Designing a Minibinder for a Burkholderiales Cytoplasmic Protein

How can a helical binder grip a sheet that mixes greasy side chains with polar ones? Covering valine, isoleucine or tryptophan releases water favorably, but covering a polar group is costly unless it finds a partner. This is the problem posed by our target, a cytoplasmic protein from Burkholderiales, or possibly one domain of it.

Target sequence: MPKLNLIVHGSFLAALLALSGGAALAQDPTKVAPEIYKVTSDNQYARVLDIHLKPGAKSPMHSHPGYVAVALTPCKVRFSTPGGKSQEVEFKSGEASWRDSESHSVENLGTAECHVMNIEVKNATKEKKK

Starting binder: SMSMEEFIRRFREYQREQFEREMGERELSEEEEEIRRALEKNAGRFESVAEAYEEMKESADPEIRRAFEAALRTLREMFEELLEIARELRRRR

Predicted starting complex, target first:
């Protein structure tokens, strides 16, 4: 009886996220967790979320389009995907990173509140304008 | 001192110049085409964030303004990383 070794390291590459559909509206973080995710600015180019996640708190599952996450405080968090995979990440205050469109929940593993701003980039149709 | 507006203007020019130098008017390998698309996508993201910043900067809280500045700097760093990959691929040819 052949037994395949199906365990492969690094199976959560960004390429797997390219298969996800555009279900962001049904899982909008400002709708499912308005006490954590608040809209602080919204125009034709970007929507800005002001995020406060208390120590030990965990967001419900939600979706984002592509965005820049900007930590305004140090943060230690666990991201969890619908498939059950998780990743612990630490951010320094002032640290920013690009994140592709994704669905996840976020748990604050730290002892202080996480304060983060997400800058959600709208529509790439302006790629040709410079 | 350099304003954020000056930073954005200079980086727009720099992107255009570097993109043309590294990716302009030549045959590209499949890998190089992939990087070209990534550079264009990154430039589009920078532009969207920059235009959003320009529309809201007069009324934005200092925290929001600082977040945009950090985001724009991050997108510049990503452009530089992609550009270095492009230069590396070119050296192998």
């Amino acid at each position: 009886m052949p037994k395949l070794n199906l365990i492969v390291h690094g199976s959560f590459l960004a390429a797997l996220l390219a298969l996800s559909g555009g279900a962001a509206l049904a899982q909008d973080p400002t709708k499912v967790a308005p006490e954590i995710y608040k809209v602080t600015s919204d125009n034709q180019y970007a929507r800005v979320l002001d995020i406060h996640l208390k120590p030990g708190a965990k967001s419900p599952m939600h979706s984002h389009p592509g965005y820049v996450a900007v930590a305004l405080t140090p943060c230690k968090v666990r991201f969890s995907t619908p498939g059950g995979k998780s990743q612990e990440v630490e951010f320094k205050s002032g640290e920013a990173s690009w994140r592709d469109s994704e669905s996840h929940s976020v748990e604050n593993l730290g002892t202080a509140e996480c304060h983060v701003m997400n800058i959600e980039v709208k529509n790439a149709t302006k790629e040709k304008k410079k | 001192s350099m304003s954020m507006e000056e930073f954005i203007r200079r980086f727009r020019e720099y992107q255009r110049e570097q993109f043309e130098r590294e990716m302009g008017e030549r045959e590209l390998s499949e890998e190089e085409e992939e990087i070209r698309r990534a550079l264009e996508k990154n430039a589009g993201r920078f532009e969207s964030v920059a235009e959003a910043y320009e529309e809201m900067k007069e009324s934005a809280d200092p925290e929001i303004r600082r977040a945009f500045e950090a985001a724009l700097r991050t997108l510049r760093e990503m452009f530089e990383e992609l550009l270095e990959i492009a230069r590396e691929l070119r050296r192998r040819r």

The 93-residue binder meets the target with its second and third helices. Every structure and outcome here is a computer prediction, untested by experiment. Each variant is made from, and compared with, the best design so far, called the incumbent.

What does E5A/G44A/M56E do to the starting binder? E5 and G44 have no steady contacts, while M56 rests on target S41. The predicted effect is neutral, so the incumbent stays. E56 adds a hydrogen bond to S41, perhaps only repaying the cost of taking its charge out of water.

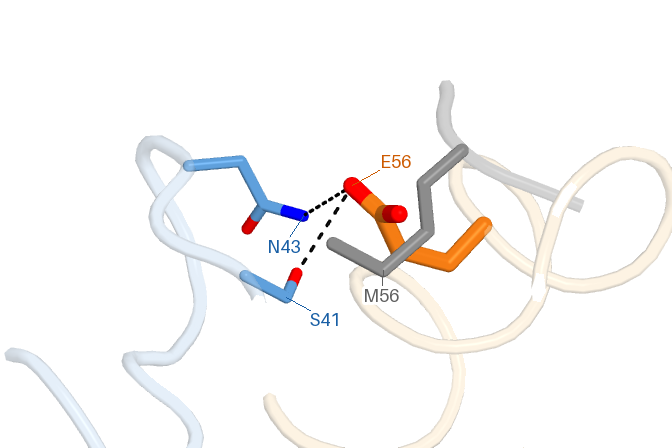
M56E beside target S41 and N43, with the old side chain gray, the new one orange and target residues blue. These views use one predicted model apiece and draw its polar contacts as dashes; only those that persist from model to model count as bonds in the text.

What about M4E, which puts a charge in the binder's first helix, where M4 makes no lasting target contact? The prediction hardly moves, and the change is dropped. Glutamate stays clear of the target too.

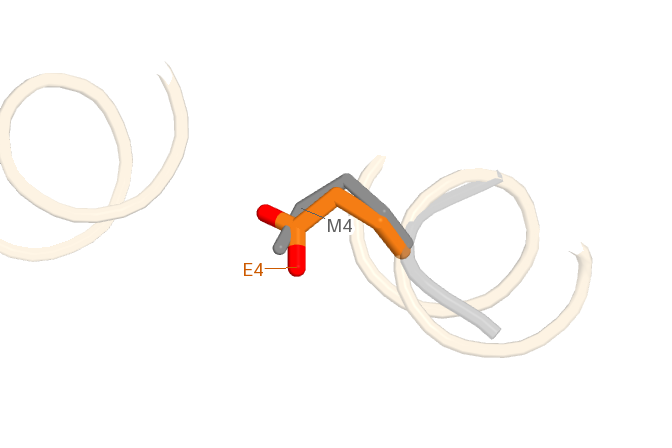
M4E, with no target residue close enough to draw.

Does M4I, replacing that same methionine with a branched hydrocarbon, matter? The predicted effect is positive, and this variant becomes the incumbent. Isoleucine makes no steady target contact either, so the interface does not explain the gain.

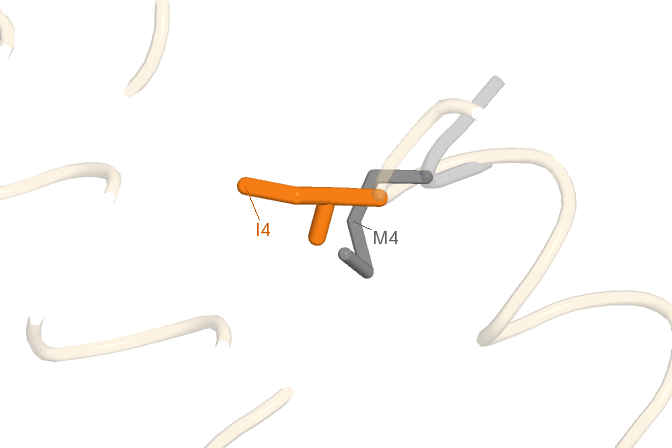
M4I, with no target residue within drawing range.

How does R12S fare, shortening another first-helix residue that holds nothing on the target? Its predicted effect is negative. Serine also lacks a target partner; since it favors helices less than arginine does, the cost may lie within the binder.

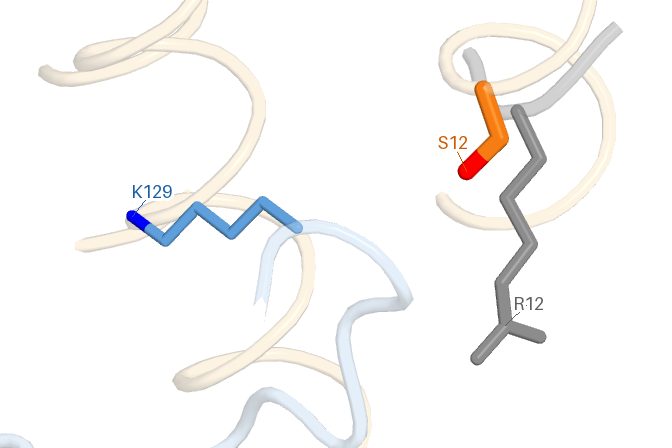
R12S with target K129.

What happens with E55Q/F68L/A71I? Binder E55 lies against target N43 and Y45 and hydrogen-bonds to Q44. Binder F68 covers target V48 and I119, and binder A71 meets target V68. The predicted effect is strongly negative, with no reliable placement of the binder. Losing the aromatic ring or crowding the alanine's space could be responsible, as could losing the charge.

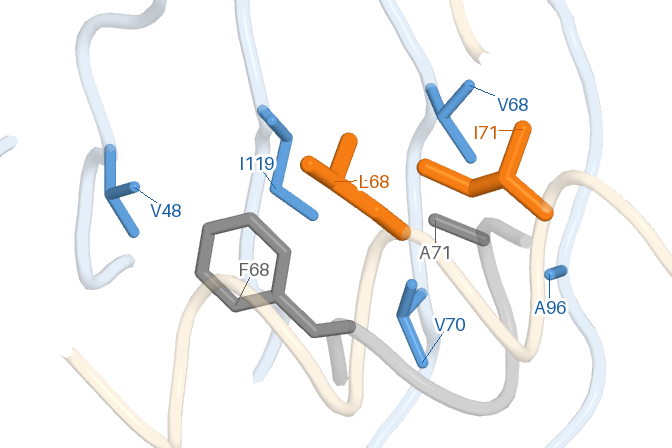
A71I and F68L among target V48, V68, V70, A96 and I119.

What if E51R reverses the charge of a binder residue lying against target Y45? Here the predicted effect is positive, and R51 joins I4 in the incumbent. Arginine keeps the same partner. Its flat, positive tip may suit the tyrosine ring better than a carboxylate does.

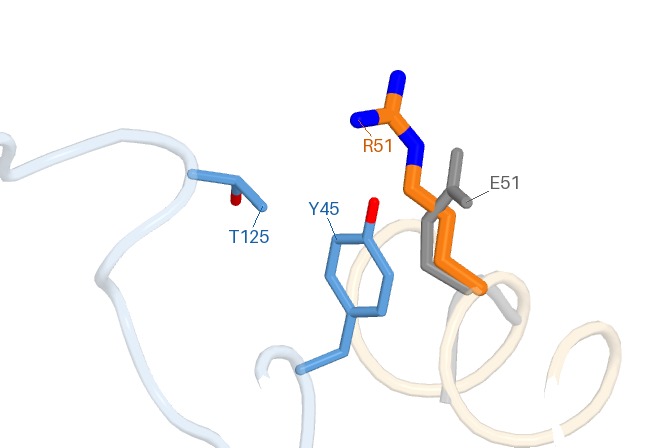
E51R near target Y45 and T125, with the old binder superimposed on the new pose.

How does the binder respond to R45L? Its R45 leans on target W98 and forms a salt bridge with D100. The predicted effect is sharply negative, and the complex has no dependable pose. Leucine could cover tryptophan but cannot pair with aspartate, which suggests the charge matters.

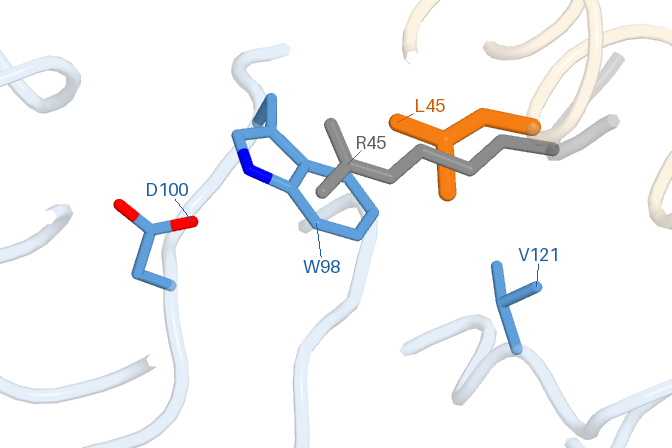
R45L with target W98, D100 and V121.

And R45Y/A71V/E81V? This replaces the same arginine, the alanine facing target V68, and a glutamate with no steady partner. Again the predicted effect is strongly negative, and the binding geometry is unresolved. Loss of the salt bridge would explain both R45 variants, though the valines may contribute.

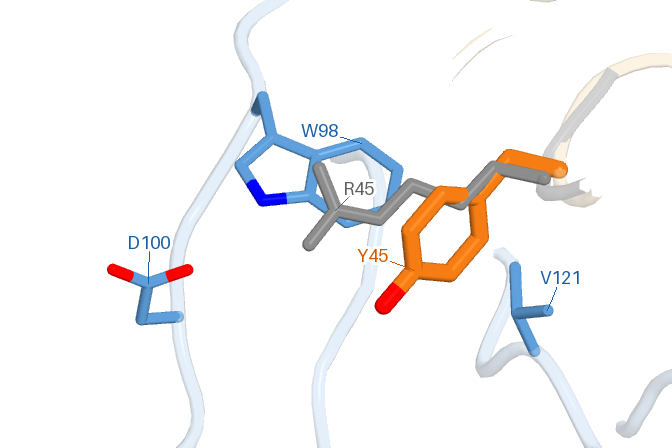
R45Y with target W98, D100 and V121.

What comes of S48L, where the binder's serine only grazes target Y45, V121 and K122? The predicted effect is negligible, and serine stays. Leucine settles against Y45 and V121, but fuller contact alone brings no evident benefit.

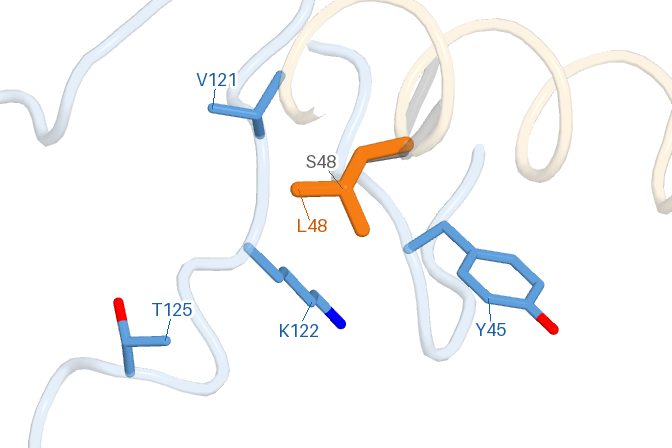
S48L among target Y45, V121, K122 and T125.

What does G44Q do by adding a side chain where the binder has no steady contact? The predicted effect is negative. Glutamine just brushes target N123, the pose shifts, and binder E55 loses target N43. A marginal new contact seems to come at the expense of an established one.

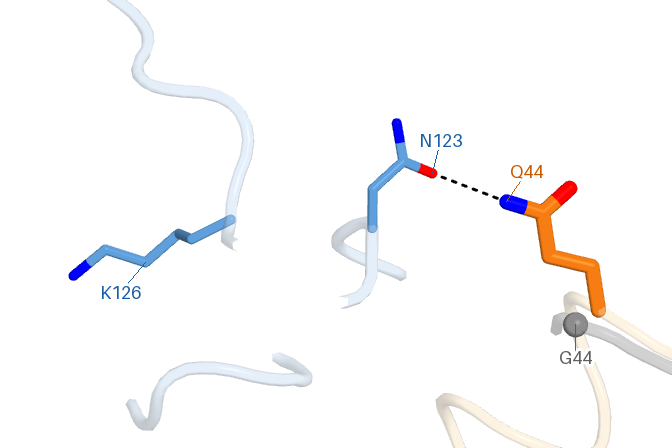
G44Q near target N123 and K126.

How about G44Y/T74M/I85T? Binder G44 and I85 lack steady partners, while T74 sits on target A96 and S97. The predicted effect is positive, and all three changes enter the incumbent. Y44 lies against target N123, M74 keeps the threonine's partners and extends to target V68 and W98, and T85 stays off the target. Broader coverage plausibly helps, although no single change can take the credit.

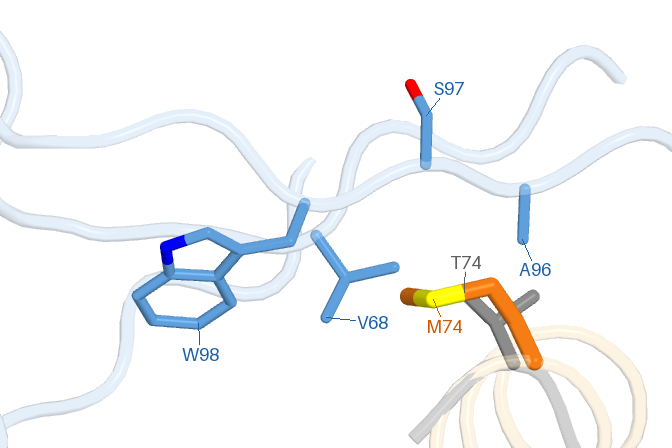
T74M with target V68, A96, S97 and W98.

What follows from R51F/M78W/L82V? Binder R51 touches target Y45, M78 touches target W98, and L82 has no steady partner. This variant has a large negative predicted effect. F51 stays on Y45 and binder M56 gains target V48, but W78 loses W98 and V82 finds nothing. A rigid ring may fit less well than flexible methionine, though the other changes could share the blame.

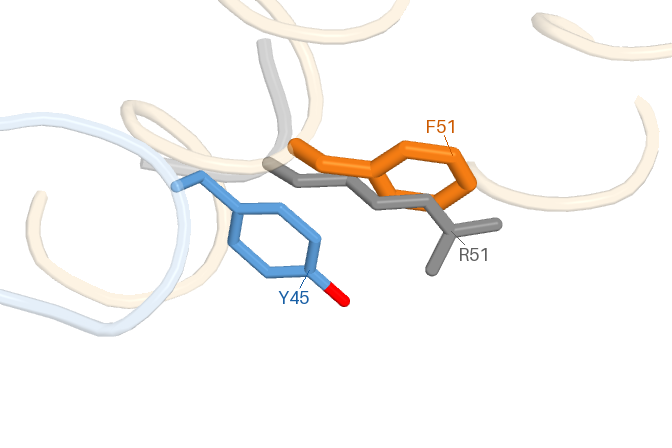
R51F beside target Y45.

What does S48L do in the present incumbent, where the serine now rests on target V121? This time the predicted effect is negative. Leucine keeps V121 and binder M56 gains target V48, but binder Y44 loses target N123. Leucine may compete with the tyrosine a helical turn away, which was absent in the earlier attempt.

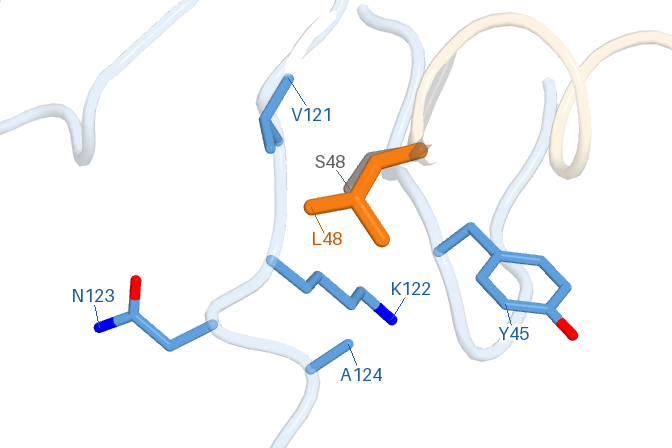
S48L among target Y45, V121, K122, N123 and A124.

What of E81F, at a binder position with no lasting target contact? The predicted effect comes out negative. The ring finds no steady partner, and although binder M56 gains target V48, binder M78 loses target W98. The added bulk may disturb the neighboring methionine.

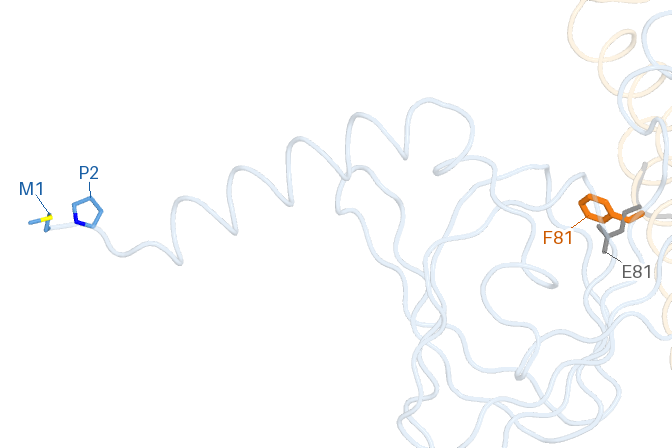
E81F with target M1 and P2.

How does I64V fare, trimming a carbon from the binder residue against target M117? The predicted effect is about nil, so isoleucine remains. Valine still reaches M117, suggesting some latitude in size.

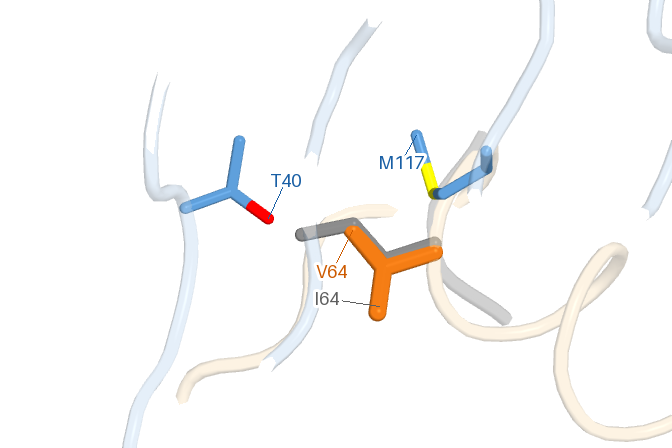
I64V with target T40 and M117.

What does one hydroxyl do in F68Y, on the binder ring that covers target V48 and I119? Its predicted effect is heavily negative. Tyrosine retains both partners, so the contacts alone do not explain this. Most likely the hydroxyl sits in greasy surroundings without a hydrogen bond to replace those it makes with water.

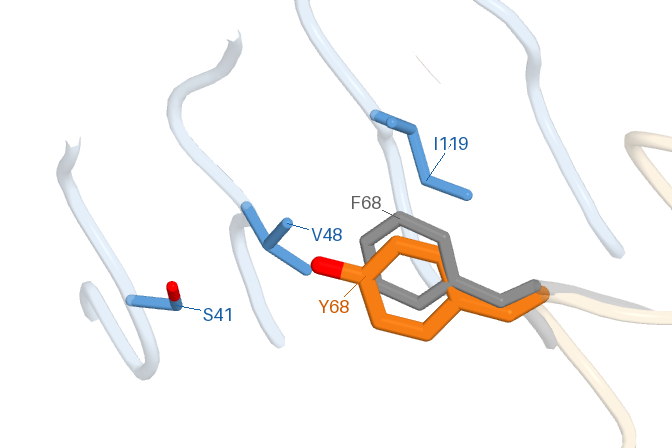
F68Y with target S41, V48 and I119.

And what if I64N puts a polar amide against target M117 in place of isoleucine? The predicted effect is negative. N64 hydrogen-bonds to target T40 but leaves M117, binder M78 loses target W98, and binder E63 approaches the like charge of target D50. Taken with the valine result, this suggests that nonpolar character matters more here than exact size.

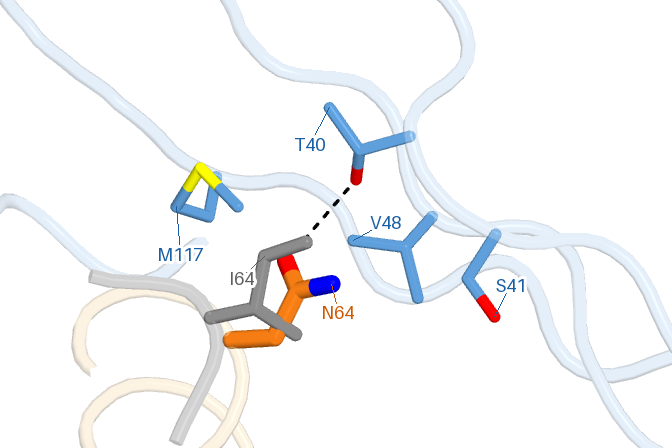
I64N among target T40, S41, V48 and M117.

The best design overall carries M4I/G44Y/E51R/T74M/I85T. Its predicted effect relative to the start is strongly positive, and its interface is modelled with confidence.

Final binder: SMSIEEFIRRFREYQREQFEREMGERELSEEEEEIRRALEKNAYRFESVARAYEEMKESADPEIRRAFEAALRMLREMFEELLETARELRRRR

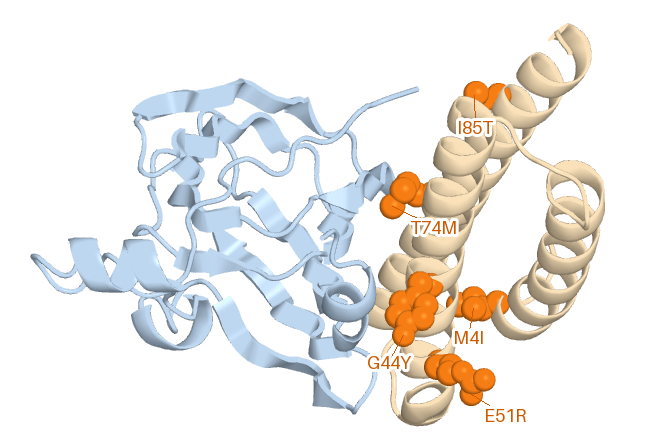
The final complex, with the target pale blue, the binder pale orange and side chains that differ from the start as orange spheres.

So what does this target want? The predictions favor a nonpolar face on the binder's third helix: phenylalanine at 68 over target V48 and I119, isoleucine or valine at 64 against target M117, and methionines at 74 and 78 reaching target W98. Alanines at binder positions 67 and 71 complete that face, though 67 is untested and 71 is enlarged only alongside other changes.

On the binder's second helix, they favor arginine at 45 for target W98 and D100, arginine at 51 for target Y45, and a small serine at 48. The favored design also has tyrosine at 44 against target N123 and glutamate at 55 bonded to target Q44, neither tested alone.

The predictions argue against removing the charge at binder position 45, putting polar groups at 64 or 68, shortening R12 to serine, and adding bulk at 48 or 81 where it may unsettle existing contacts.